Client: How does a small helical protein grip a surface that mixes greasy and aromatic side chains with acidic ones? That is the problem at this site on RlmH, the rRNA large subunit m3Psi methyltransferase of Filifactor alocis.

The target sequence is: MIQMIVVGALKESYLREGQQYFLDEISKREDVELIELEDEKVPETASEKELTMIRQIEGQKILSKVNRLNTMIAMDIDGKSMTKDKWSNLFEQHRTQKKGMTFIIGGSVGLSDEVKQRANFRVSFSRLTFPHQLFRLMLLEQIADAIL

The starting binder, 75 residues long, is: MSEEEKMLLMFVRPLAKMSYFRIKKKVAEGKQSLEEAKESAKKKAVEQVKKEFPNFDYEDLVYEKIENIWKKVLQ

Structure prediction before any mutation:
Amino acid sequence: MIQMIVVGALKESYLREGQQYFLDEISKREDVELIELEDEKVPETASEKELTMIRQIEGQKILSKVNRLNTMIAMDIDGKSMTKDKWSNLFEQHRTQKKGMTFIIGGSVGLSDEVKQRANFRVSFSRLTFPHQLFRLMLLEQIADAIL
Amino acid sequence: MSEEEKMLLMFVRPLAKMSYFRIKKKVAEGKQSLEEAKESAKKKAVEQVKKEFPNFDYEDLVYEKIENIWKKVLQ
């Protein structure tokens, strides 16, 4: 099974339709669950203490939804660079071990330290800052491609 | 290929695949001709890419990549 835990809503119908399209593609192969968590409001002038608190609140919501039996993969710009071979190997292990996978996309403030420490893998697709909503679509496509 | 181009192509892939689905739906429902739907999808994809890569001229690259993806997924 594939679990996705994502923070924030997709604001455009075009993006929401794309999300559903890739979820439908994945579901043709195995069970998929997408859990969309409400993001915390971020003050425009938020202090570092406020940002840390927001990350912790969002992190607690994320951890409460993670399937404990799944391999937990956190999307983190400071994580390990993902290669095509490493991506393929993750899904090969998923198939052979029959162990579910949980992919986590944090909110605009990033992931809490607790989420990062609990993750089995911390993964980066690029050092460049991705647009948050397009990144969700990119990740869904990469998962769908790897399963097919 | 530059890192920026590599990242751009990563965004073009989902946009092309999801637009193929939308094209089929709109054409099957009689809402647009095939050529109208394809042109609209390419323009929308370029708009999305330009939001993220404003300093790079991507139009020809995006169009080429989308057409190639559509050729591979068409049956």

Consultant: None of these binders has been made or assayed; every structure and binding effect is computed. At the start, the binder's first helix lays Met7, Met10, Phe11, Pro14 and Met18 across a hydrophobic patch that includes the target's Phe22, Phe130, Leu134, Leu137 and Met138. Binder Arg13 and Lys17 pair with target Glu141 and Asp145, while the second helix reaches target Glu12 and Tyr14. Every swap is in the binder, and each mutant is built on and compared with the incumbent, the best design so far.

Client: Are Glu4Val, Phe11Val and Lys17Trp together deleterious to binding?

Consultant: No, they are predicted to be about neutral, so the incumbent stays. Val4, like the glutamate, only grazes target Leu128. Val11 keeps target Phe130 and Leu134 but loses Pro131 and Met138, and Trp17 stays against target Phe22 while giving up the salt bridges. New packing by binder Glu3, Met7 and Met10 may compensate.

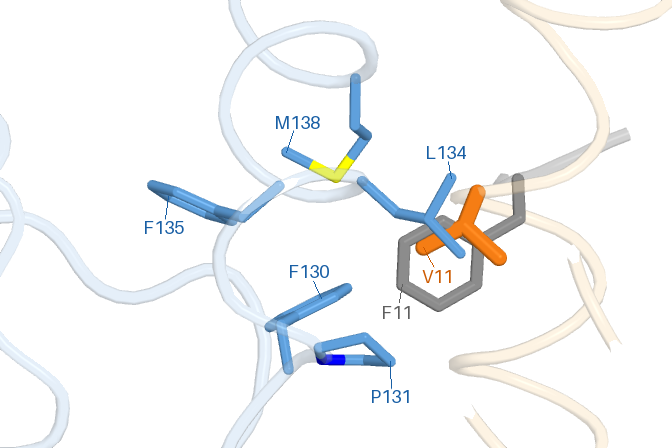
Phe11Val is shown with target Phe130, Pro131, Leu134, Phe135 and Met138, with the old side chain gray, the new one orange and the target's residues blue. The close-ups each come from a single predicted structure, whose polar contacts are dashed; only those that persist from model to model count as bonds in the text.

Client: How do you rate Met18Val?

Consultant: Most likely harmful, by the prediction. In the first helix, methionine reaches target Tyr14, Gly18, Phe22 and Leu137. The shorter, branched valine misses Leu137, and binder Lys17 loses its bridge to target Asp145. Reach seems to matter in this setting, and Met18 stays.

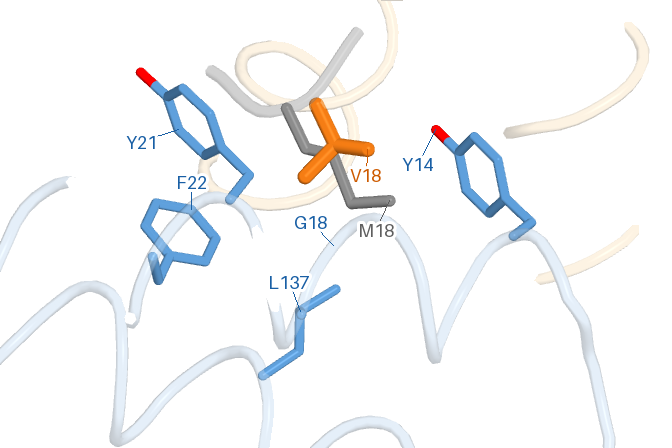
Met18Val is shown with target Tyr14, Gly18, Tyr21, Phe22 and Leu137.

Client: Does Pro14Trp weaken the interaction?

Consultant: Yes, the predicted weakening is severe, and no reliable bound arrangement emerges. The proline sits mid-interface against target Phe22, Leu137, Met138 and Glu141, where an indole probably has no room.

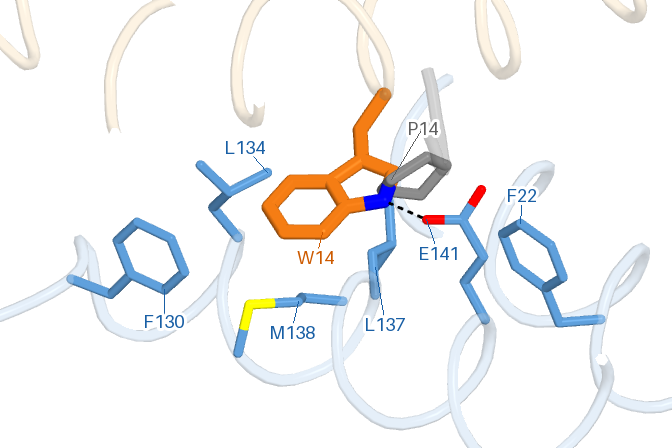
Pro14Trp is shown with target Phe22, Phe130, Leu134, Leu137, Met138 and Glu141.

Client: Should Arg13Ala, Leu15Ile and Gln48Glu enhance or reduce affinity?

Consultant: They are expected to reduce it, and the mutant's placement is uncertain. In the incumbent, Arg13 bridges to target Glu141 and Asp145, Leu15 brushes target Tyr14, and Gln48 rests on that ring. Removing a cation and adding an anion plausibly suits this acidic site poorly, but no swap can be blamed individually.

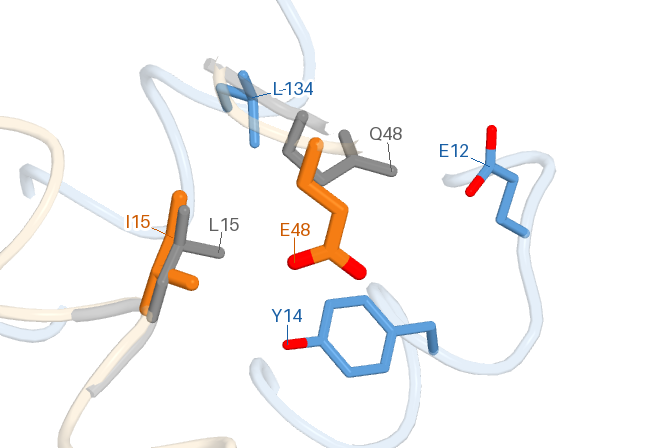
Gln48Glu and Leu15Ile are shown with target Glu12, Tyr14 and Leu134, the mutant laid onto the incumbent's pose.

Client: True or false: with Arg22Met, the binder no longer binds as well as the incumbent.

Consultant: False; it is predicted to bind better, and becomes the incumbent. Arginine lies on target Tyr14 and forms a salt bridge with Glu17, whereas methionine packs against both. Binder Lys44 gains a bridge to target Glu12 and binder Phe53 meets Pro131, though binder Lys17 lets go of Asp145. An exposed ion pair may be worth little, since water solvates both partners well.

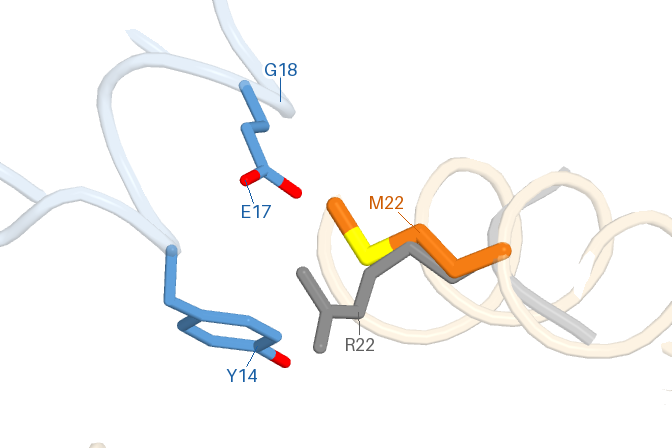
Arg22Met is shown with target Tyr14, Glu17 and Gly18.

Client: Does Ala45Leu cost us anything?

Consultant: Yes, a great deal of predicted binding. This second-helix alanine just brushes target Tyr14, and leucine makes no lasting contact. Meanwhile binder Phe11, Met18 and Met22 lose target Met138, Leu137 and Tyr14, respectively. The added bulk may disturb how the binder's helices sit together.

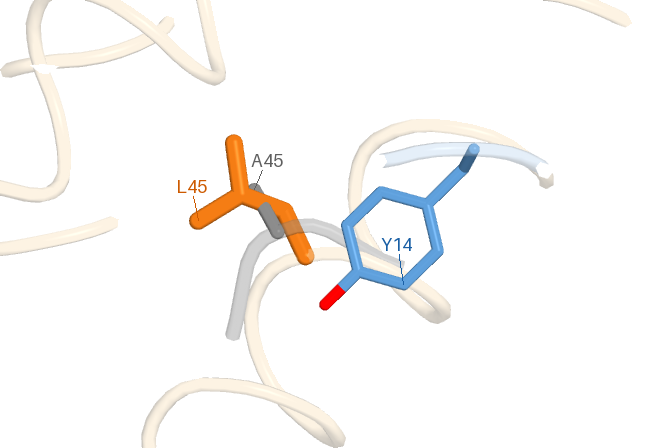
Ala45Leu is shown with target Tyr14.

Client: Is the combination of Pro14Gly, Met18Val and Phe53Leu deleterious?

Consultant: Yes, strongly so in the prediction, which yields no trustworthy complex. The swaps trim both central residues facing target Phe22 and Leu137, plus the loop residue on target Pro131. Glycine also favors helices poorly. Lost packing and a looser helix could both contribute.

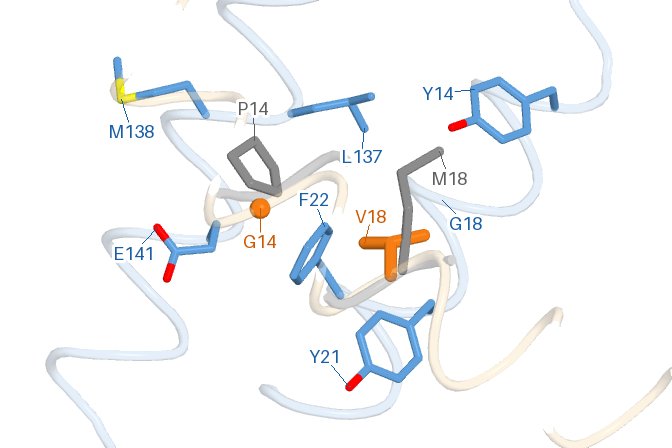
Met18Val and Pro14Gly are shown with target Tyr14, Gly18, Tyr21, Phe22, Leu137, Met138 and Glu141, the mutant laid onto the incumbent's pose.

Client: Rate Phe11Tyr, Met18Ser and Met22Ala as a set.

Consultant: Very harmful, the prediction suggests. Tyr11 keeps most of the phenylalanine's contacts but loses target Phe130. Ser18 touches target Gly18 and Tyr21, abandoning Tyr14, Phe22 and Leu137, and Ala22 merely skims target Glu17. Together they strip away nonpolar surface and put hydroxyls against a greasy patch, a likely reason for the drop.

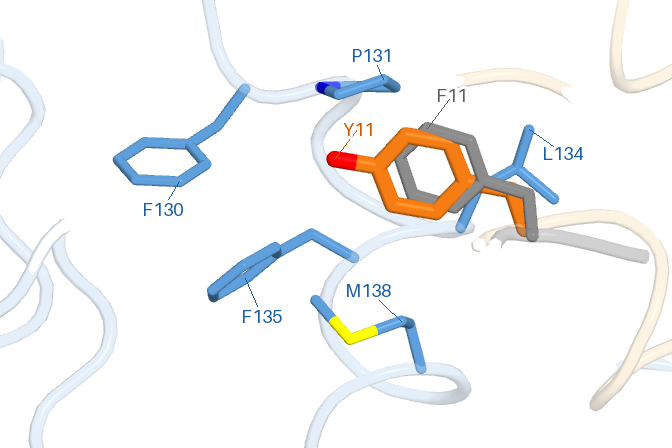
Phe11Tyr is shown with target Phe130, Pro131, Leu134, Phe135 and Met138.

Client: Do Met7Leu, Met18Val and Ala45Ser weaken the interaction?

Consultant: Yes, by a wide computed margin. Leu7 keeps target Leu128 and Phe130, and Ser45 still grazes target Tyr14. Val18 loses Tyr14 and Leu137, and binder Lys44 parts from target Glu12. Thinner packing around Tyr14 may contribute, but this mutant cannot apportion the loss.

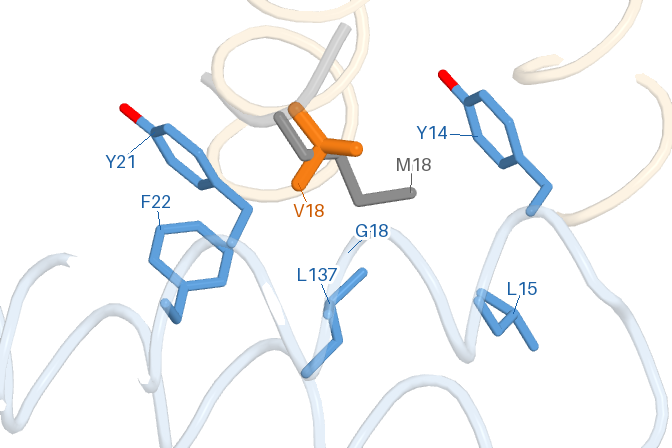
Met18Val is shown with target Tyr14, Leu15, Gly18, Tyr21, Phe22 and Leu137.

Client: Is Met7Leu alone likely to enhance or reduce affinity?

Consultant: It is expected to do neither, so the incumbent stands. Leucine covers the same target loop residues, Leu128 and Phe130, as a similarly sized hydrophobe might. The bridge from binder Lys44 to target Glu12 disappears here too, so its loss hardly explains the previous result. Suspicion shifts to Val18, Ser45 or the combination.

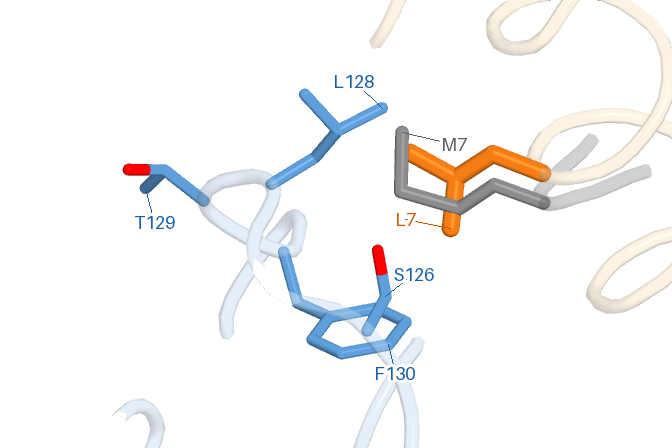
Met7Leu is shown with target Ser126, Leu128, Thr129 and Phe130.

Client: True or false: with Glu4Gln, Met10Tyr and Glu52Asp, the binder falls behind the incumbent.

Consultant: True, it is predicted to bind less well. Gln4 drifts off target Leu128, Tyr10 keeps target Met138 but loses Phe125, and Asp52 retains target Pro131 and Leu134. Binder Lys44 and Gln48 both release target Glu12. A rigid ring may fit less well than flexible methionine, though that swap is not isolated.

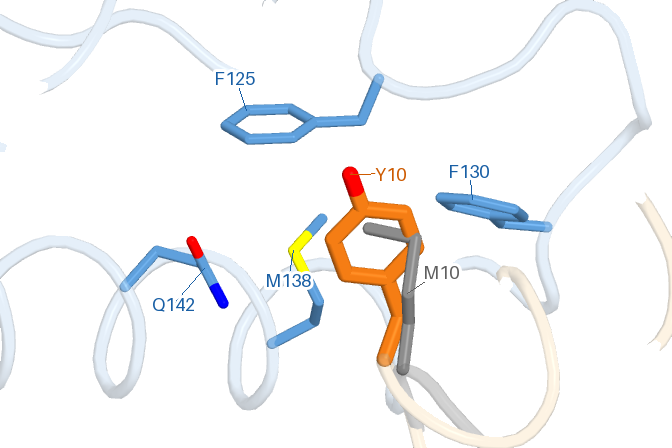
Met10Tyr is shown with target Phe125, Phe130, Met138 and Gln142.

Client: Do Pro14Ala, Phe21His and Gln48Arg cost us anything?

Consultant: No, they bring a large predicted gain, and this mutant becomes the incumbent. Ala14 keeps target Phe22, Leu137 and Glu141 but not Met138. His21 takes over the contact with target Tyr21, and Arg48 stays on target Tyr14 without glutamine's hydrogen bond to Glu12. Elsewhere, binder Glu3 now hydrogen-bonds to target Ser126 and the Arg127 backbone, while binder Phe11 leaves Phe130 and Pro131.

Alanine restores a backbone NH that proline lacks, which may let the helix settle differently, and arginine suits an acidic neighborhood. The credit belongs to the set, however.

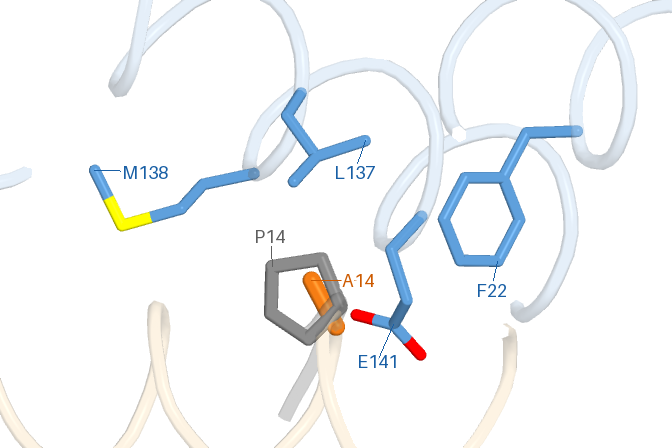
Pro14Ala is shown with target Phe22, Leu137, Met138 and Glu141.

Client: Are Glu59Lys, Asn68Glu and Trp70Lys deleterious?

Consultant: Yes, heavily, according to the prediction. All lie in the third helix, with no sustained target contact before or after, so the interface offers no explanation. Losing the tryptophan or rearranging the charges may undermine the binder's fold.

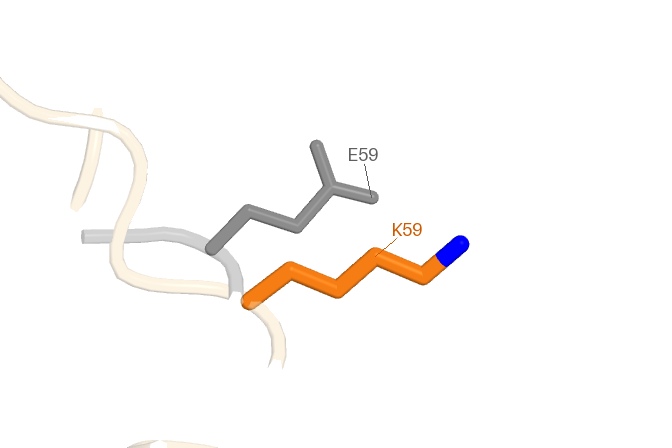
Glu59Lys is shown, with no target residue close enough to draw.

Client: How do you rate Met7Leu on this incumbent?

Consultant: Most likely neutral, as modelled, and it is not kept. Methionine now touches target Ser126, Phe130 and Met138; leucine trades Met138 for Leu128, and binder Glu3 loses its bond to the target's Arg127 backbone. Either hydrophobe seems adequate.

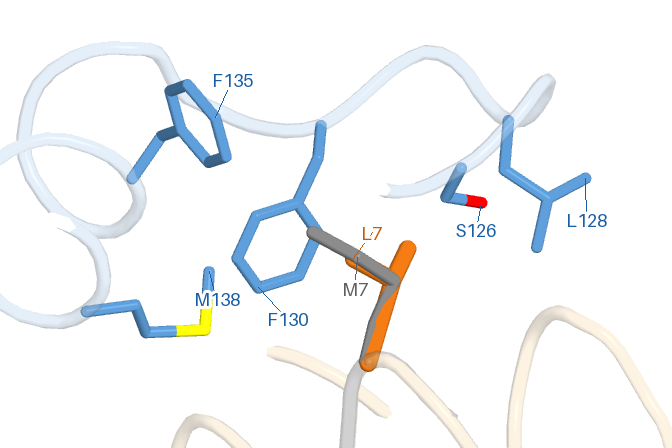
Met7Leu is shown with target Ser126, Leu128, Phe130, Phe135 and Met138.

Client: Do Met7Leu, Met18Val and Ser40Asp weaken the interaction?

Consultant: No, the predicted interaction is essentially unaffected, and the incumbent stays. Leu7 behaves as before, and position 40, in the second helix, remains off the target. Val18 keeps target Gly18 and Phe22 but loses Tyr21 and Leu137. Valine's cost thus appears to depend on context: this incumbent may tolerate it better, or Asp40 may offset it.

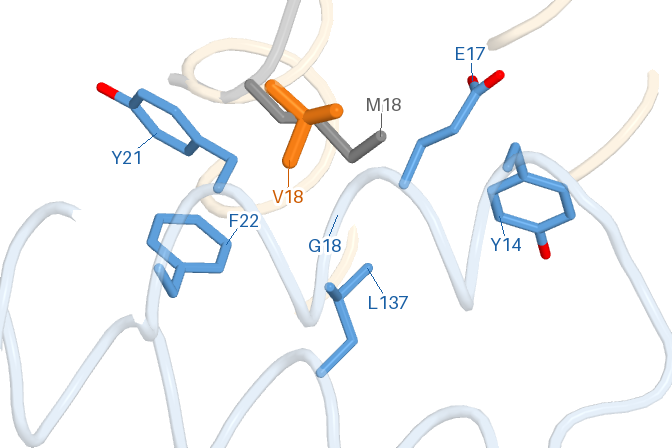
Met18Val is shown with target Tyr14, Glu17, Gly18, Tyr21, Phe22 and Leu137.

Client: Would Ala14Tyr, Leu15Ile and Met18Asn enhance or reduce affinity?

Consultant: They are expected to reduce it sharply, with no dependable binding mode. In the incumbent, Ala14 and Met18 cover target Phe22 and Leu137, and Leu15 rests on target Tyr14. Tyrosine probably crowds the center as tryptophan seems to, and asparagine is polar for this patch, but their effects cannot be separated.

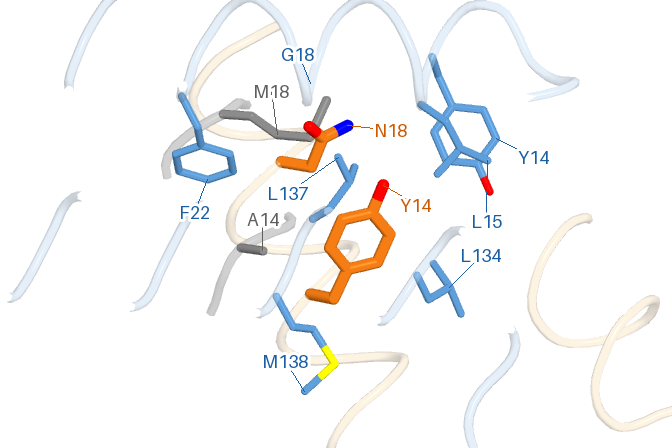
Ala14Tyr and Met18Asn are shown with target Tyr14, Leu15, Gly18, Phe22, Leu134, Leu137 and Met138.

Client: True or false: with Val73Lys, the binder no longer matches the incumbent.

Consultant: False; it is predicted to bind about as well, and is not adopted. The third-helix valine is clear of the target, and lysine only skims target Tyr21, probably leaving its charge in water.

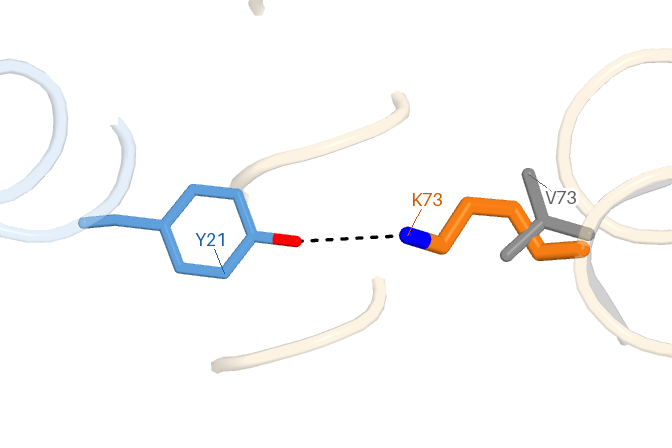
Val73Lys is shown with target Tyr21.

Client: Which design comes out best overall?

Consultant: The one carrying Pro14Ala, Phe21His, Arg22Met and Gln48Arg. It is predicted to bind far better than the start, with a confidently modelled interface.

Its sequence is: MSEEEKMLLMFVRALAKMSYHMIKKKVAEGKQSLEEAKESAKKKAVERVKKEFPNFDYEDLVYEKIENIWKKVLQ

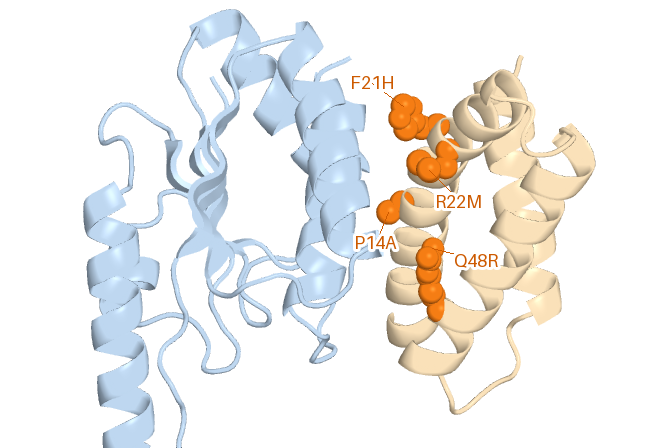
The whole final complex is shown with the target pale blue, the binder pale orange and the side chains that differ from the start as orange spheres.

Client: So what does this target want from a binder?

Consultant: The predictions favor a helix with a nonpolar face: methionine or leucine at binder position 7, Met10 against target Phe125 and Met138, Phe11 against Leu134 and Met138, and a small residue at 14, alanine in the best design, against Phe22 and Leu137. Position 18 favors a hydrophobe, most dependably methionine. Methionine also beats arginine at 22, although it is not among the final contacts.

Around that face, the favored design pairs binder Arg13 and Lys17 with target Glu141 and Asp145, and binder Lys51 with target Glu12. Binder Glu3 hydrogen-bonds to the target loop, His21 meets target Tyr21, and Leu15 and Arg48 lie on target Tyr14. The individual worth of these contacts is unresolved.

The predictions argue against bulk at binder positions 14 and 45. Less directly, since the swaps come in groups, they disfavor glycine at 14, polar residues at 18, and changing the third helix's charges together with Trp70, even away from the target.